Researcher: The target is a TlpA family protein disulfide reductase from Tannerella.

Target sequence: MHGQDNSALLKVGTQAPAFTLTSIEGETISLSDFKGRYVLIDFWASWCHDCRKASPEMVALFAKYGKENITFLGVSFDDKRENWENAVKHDQLTWTHVSELKKWKETTISGQYGIRWIPTVYLIDPDGRVAYADINGRGLEKKLHEIFGRR

Starting minibinder: QELSEEELEELVVDLIWEVQENQENIEKTIEKFIKKQGITDENAEKMLKILRKEFGKRKPELVKKFEKVVEKRKSQ

Predicted complex (target, then binder):
């Protein structure tokens, strides 16, 4: 049970849709670049109050699990680069961040991943399949502990 | 004006994002959206059914605010 009854979010076990987006540093990042690793995808925006409130928890998860076989990837629905970059810096979101720099309605990735609320978190397994998805990251720490927290 | 299920879902999605971008007064945002899009009372009730199914567990306060707007319109 992954908290997904009648959600638009992709079902656990589904092949995650491919994407290629541009990082803050200008690098081209594709989901397929991370095959063989878990990928935690955090869909957020600098203007999203709930997202900003969740930032300290995400930072704590990164501190705890960031050295495991997992990559953290932020996908922002900001349409203004300065707002995006300032929020990443201010909230200390030191992992890789990508964006189309378009409002949600104008992005391709929001439709591909069924994003209707942010923050929304996906966890993609090393074979590229959805291992977890929920709004507000409900149950995320428990899921990461199940995978990495043998201790 | 009979909207398809797909058209109703698109309206719901558009509303959800507008609410998230304009959280100062969610009820007024919903009211303005319904007026701007020309949504009939029948279609608003269908949208409410979709909202309950999708967000009833995760965002019950959003659903309650939409219900309030729909019920207010019925009493007129």

Modeller: All structures and outcomes here are computed predictions, not laboratory measurements.

Researcher: What happens with binder mutations Q20Y in helix 1 and K57D in helix 3?

Modeller: The mutant is a poorer predicted binder. Q20 hydrogen-bonds to the target backbone at R116 and I118; tyrosine gives that up to lean on target W47, and the pose shifts. K57 only grazes the target, so the lost hydrogen bonds are the likelier cause.

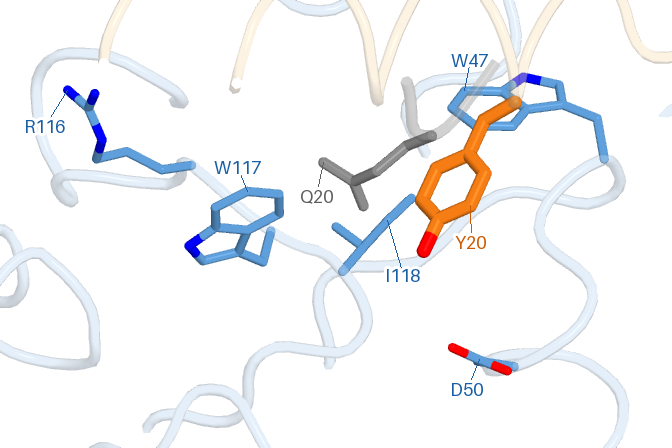
Q20Y, old side chain gray and new orange, with target W47, R116, W117 and I118 in blue. Throughout, dashed lines are the polar contacts of just the one model drawn; only those that persist from model to model count as bonds in the text.

Researcher: And D14E with I16L, both in helix 1?

Modeller: This is a better predicted binder and becomes the baseline. The longer glutamate keeps the salt bridge to target K105 and also reaches W104, while leucine, like isoleucine, rests against target W117. Either mutation could be responsible.

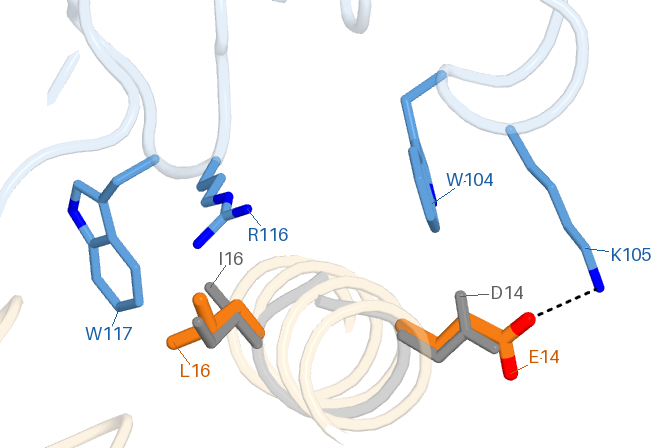
D14E and I16L with target W104, K105 and W117.

Researcher: What about K57E and R58V in helix 3?

Modeller: Predicted binding is about the same, so the baseline stays. Position 57 makes no steady contact either way. Valine gives up R58's salt bridge to target D134 and its contact with I135; the contacts don't explain why that costs so little.

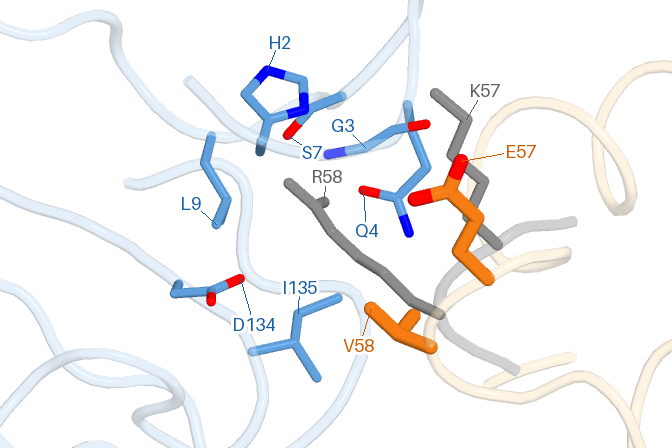
R58V and K57E with target residues including D134 and I135.

Researcher: How does Q20V fare with F55Y, in helix 3?

Modeller: It is a far poorer predicted binder. Valine touches several hydrophobic target residues, but its side chain cannot make glutamine's hydrogen bonds. Tyrosine keeps F55's contact with target I135 but loses W117. Both losses may matter.

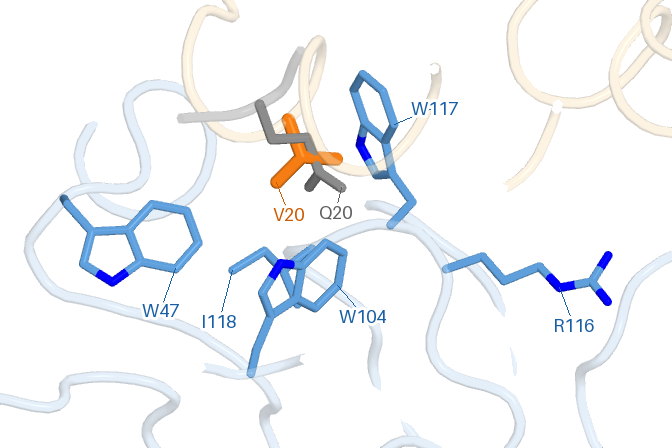
Q20V among target W47, W104, R116, W117 and I118.

Researcher: What do I34L in helix 2 and A44G in helix 3 do?

Modeller: They give a better predicted binder, and both join the baseline. Neither position steadily touches the target before or after, so the contacts leave this gain unexplained.

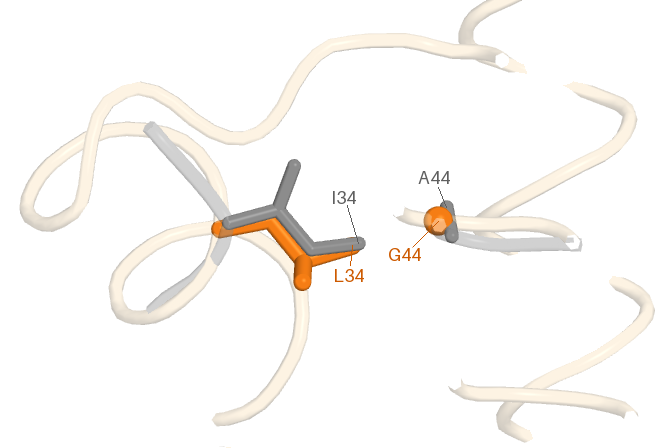
I34L and A44G, with no target residue close enough to show.

Researcher: And E14I with F55W?

Modeller: That pair makes a far poorer predicted binder. Isoleucine loses E14's hold on target K105 and W104. Tryptophan adds contact with target R116, but binder W17 parts from target W47 and F77, suggesting that helix 1 sits less well.

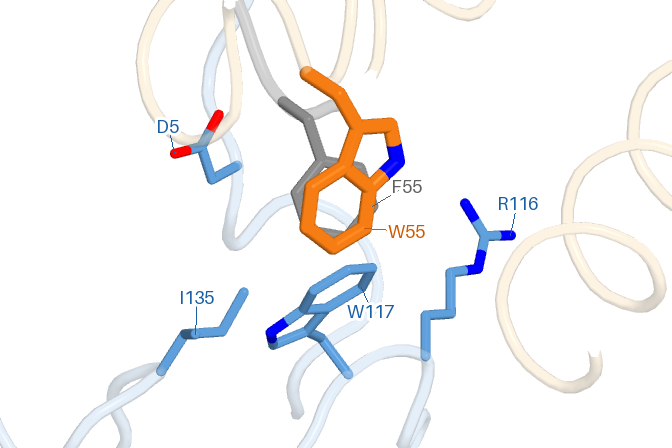
F55W with target R116, W117 and I135.

Researcher: What if E14I comes with V19I, also in helix 1?

Modeller: The result is a poorer predicted binder. Position 19 just brushes target W117 either way. I14 touches target K105 but cannot pair with its charge, and binder W17 again loses target W47 and F77. The missing acid is the likelier cause.

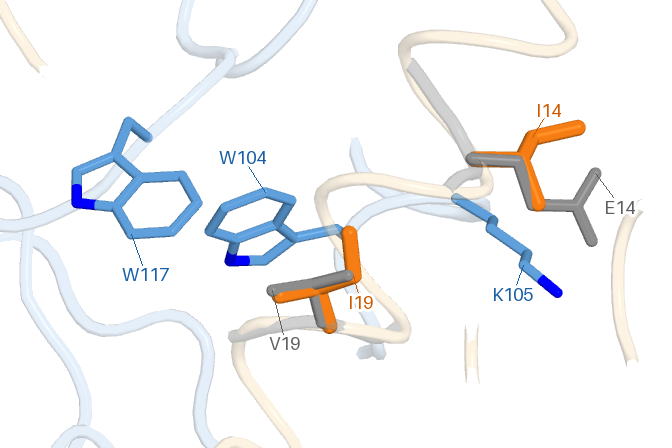
E14I and V19I with target W104, K105 and W117.

Researcher: How about E14D with K53R, in helix 3?

Modeller: This is a comparable predicted binder, and the baseline stands. Aspartate loses target W104 but keeps the K105 salt bridge, while arginine meets target N6 more fully than lysine. At position 14, charge seems to matter more than length.

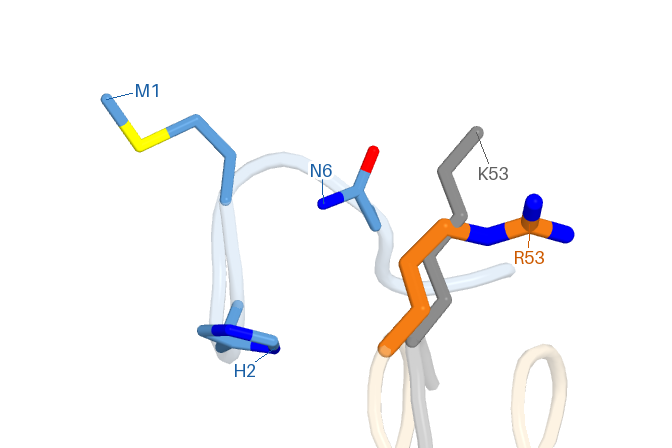
K53R with target M1, H2 and N6.

Researcher: And E14L with E21R, further along helix 1?

Modeller: A far poorer predicted binder results. Leucine lies against target K105 without a salt bridge, while arginine retains E21's contact with target W47. Binder V13 also loses target W104, and binder W17 loses target F77 and I115.

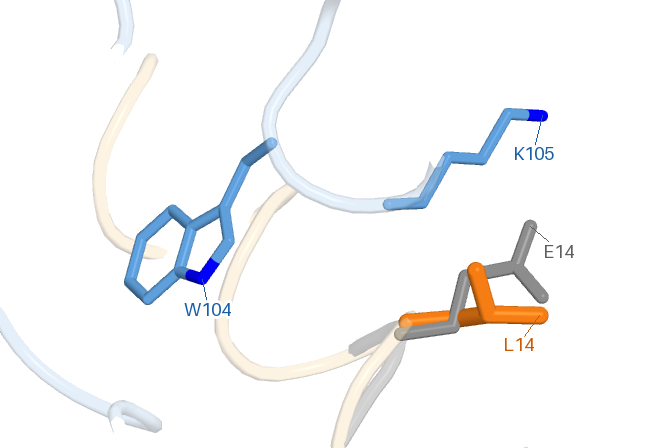
E14L with target W104 and K105.

Researcher: What comes of T40S, in a binder loop, with K53Y?

Modeller: They make a better predicted binder, which becomes the baseline. K53 only skims target N6, whereas tyrosine settles against it with a hydrogen bond involving backbone. Position 40 has no steady target contact, so Y53 is the plausible contributor, though it is not isolated.

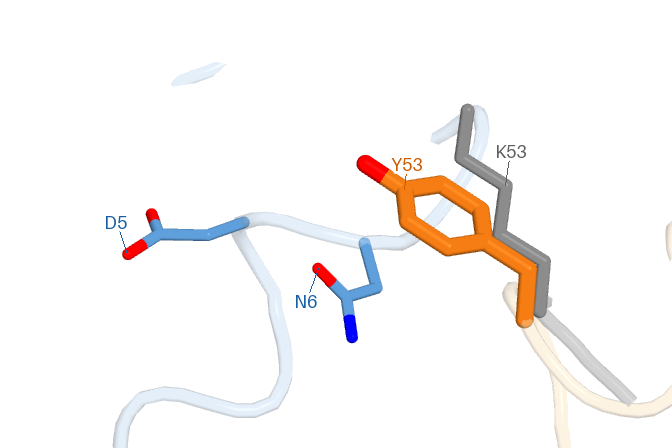
K53Y with target D5 and N6.

Researcher: What about E9L in helix 1 with R58E?

Modeller: This mutant is a far poorer predicted binder. Leucine still touches target R116 but forfeits E9's salt bridge. E58 swaps a salt bridge with target D134 for one with R138, and approaches the like charge of target D5. Binder W17 loses target W47 and F77, so the altered charges may displace the binder.

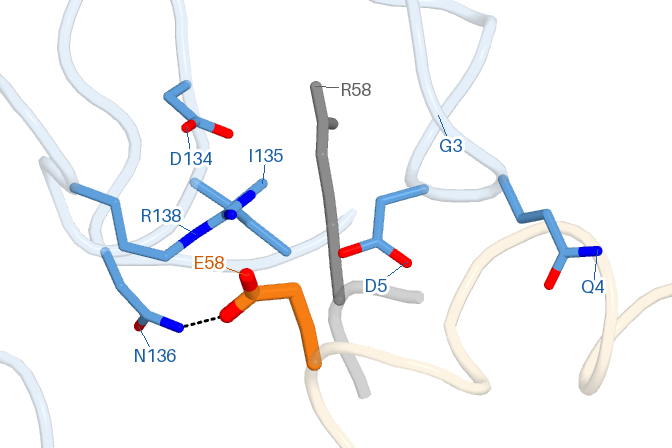
R58E with target D5, D134, I135 and R138.

Researcher: And I26V in helix 2 with F55L?

Modeller: Together they give a poorer predicted binder. Position 26 has no steady target contact. F55 lies against target W117 and I135, while leucine only grazes I135, suggesting that it cannot fill the ring's space.

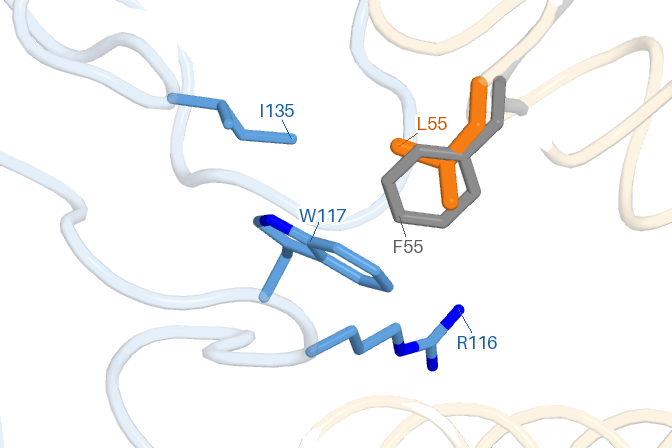
F55L with target R116, W117 and I135.

Researcher: How does E14L do alongside E21K?

Modeller: It is a far poorer predicted binder. Lysine keeps contact with target W47, but position 14's salt bridge disappears, and binder W17 loses target I115 and R116. As with E21R, the charge reversal cannot be separated from E14L.

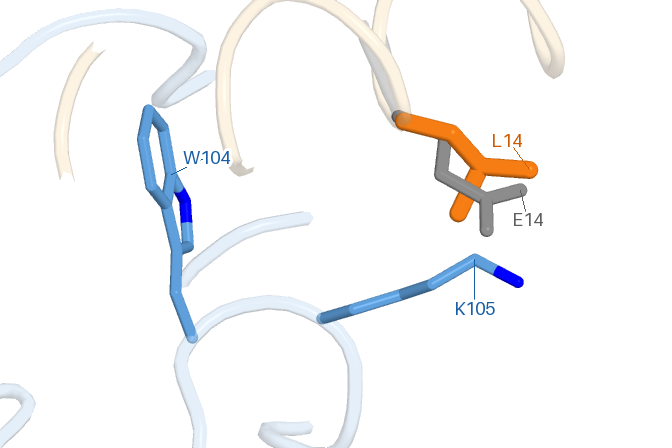
E14L beside target W104 and K105.

Researcher: What about E9Q with F55D?

Modeller: The pair yields a far poorer predicted binder. Glutamine loses the salt bridge to target R116. D55 forms its own with R116 but abandons target W117 and I135, a hydrophobic surface that probably suits a small acid badly.

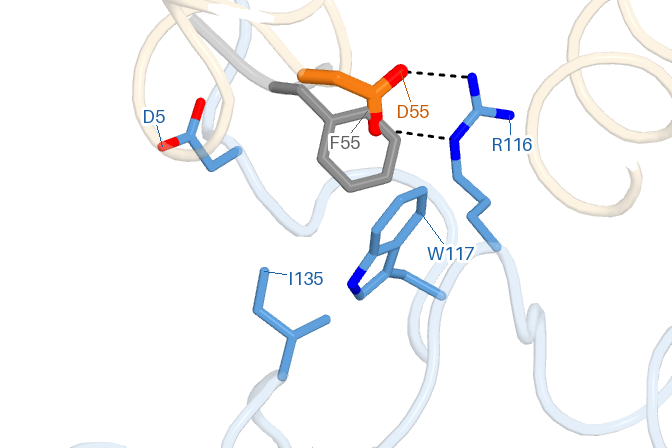
F55D with target R116, W117 and I135.

Researcher: And Y53I with F55G?

Modeller: This too is a far poorer predicted binder. Isoleucine loses target N6 and merely brushes Q4. Glycine has no side chain to cover target W117 and I135, and may also loosen helix 3.

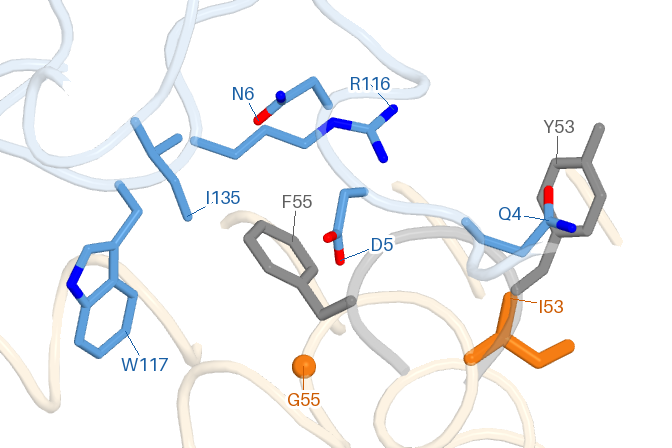
Y53I and F55G with target Q4, N6, W117 and I135.

Researcher: What do W17M in helix 1 and R58L do?

Modeller: They produce a far poorer predicted binder. W17's broad ring nestles among target W47, F77, W104, I115, R116 and I118; methionine retains only W104. Leucine loses the salt bridge to target D134, but the R58V mutant tolerates that, so losing tryptophan probably matters more.

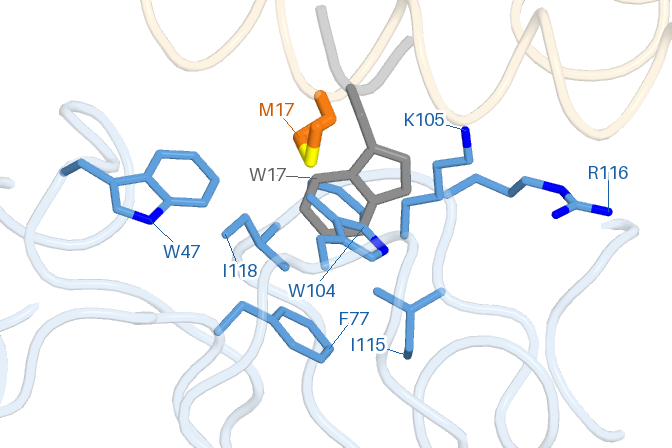
W17M among target W47, F77, W104, I115, R116 and I118.

Researcher: And E9N with Y53R?

Modeller: That mutant is a poorer predicted binder. Short, neutral asparagine hardly reaches target R116 and cannot form the salt bridge, while arginine loses tyrosine's hold on target N6. Either loss could account for the decline.

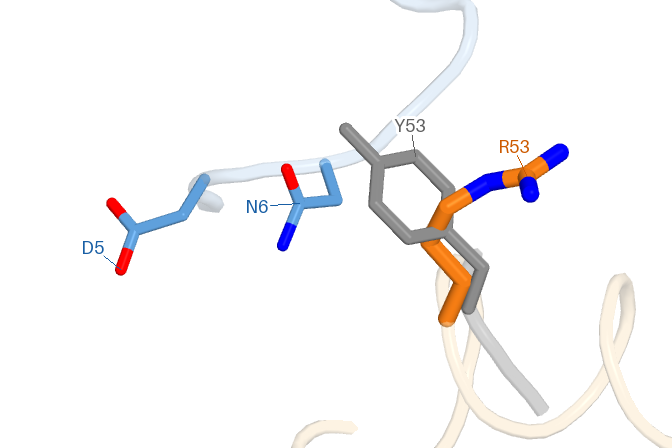
Y53R with target D5 and N6.

Researcher: Which design comes out best overall?

Modeller: The one carrying D14E, I16L, I34L, T40S, A44G and K53Y. It is a far better predicted binder than the start, with a confidently modelled interface.

Final sequence: QELSEEELEELVVELLWEVQENQENIEKTIEKFLKKQGISDENGEKMLKILRYEFGKRKPELVKKFEKVVEKRKSQ

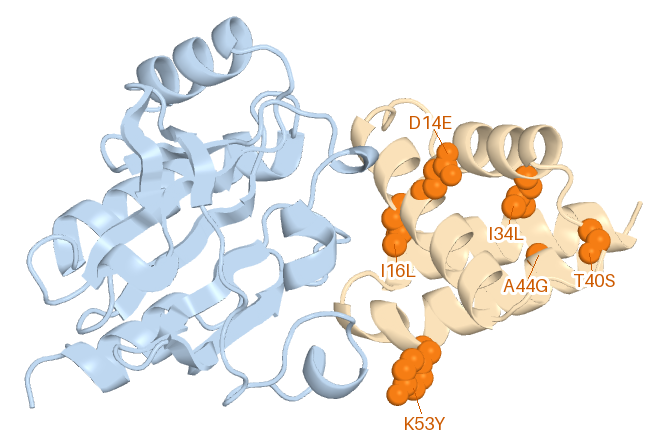
The final complex, target pale blue and binder pale orange, with side chains that differ from the start as orange spheres.

Researcher: What does this target want from a binder?

Modeller: The mutations come in pairs, so individual roles are inferred. On binder helix 1, the predictions favor tryptophan at 17 against the target's aromatic cluster, glutamine at 20 to bond with the target backbone, and acids at 9 and 14 facing target R116 and K105, respectively. Leucine at 16 suits target W117. On helix 3, they favor phenylalanine at 55 against target W117 and I135, and tyrosine at 53 beside target N6. Binder R58's salt bridge appears dispensable.

They argue against hydrophobic residues at 14 or 20, neutral residues at 9, and shrinking W17. Every mutant replacing F55, even with another aromatic, is a poorer predicted binder, so that position seems to need a close match in shape.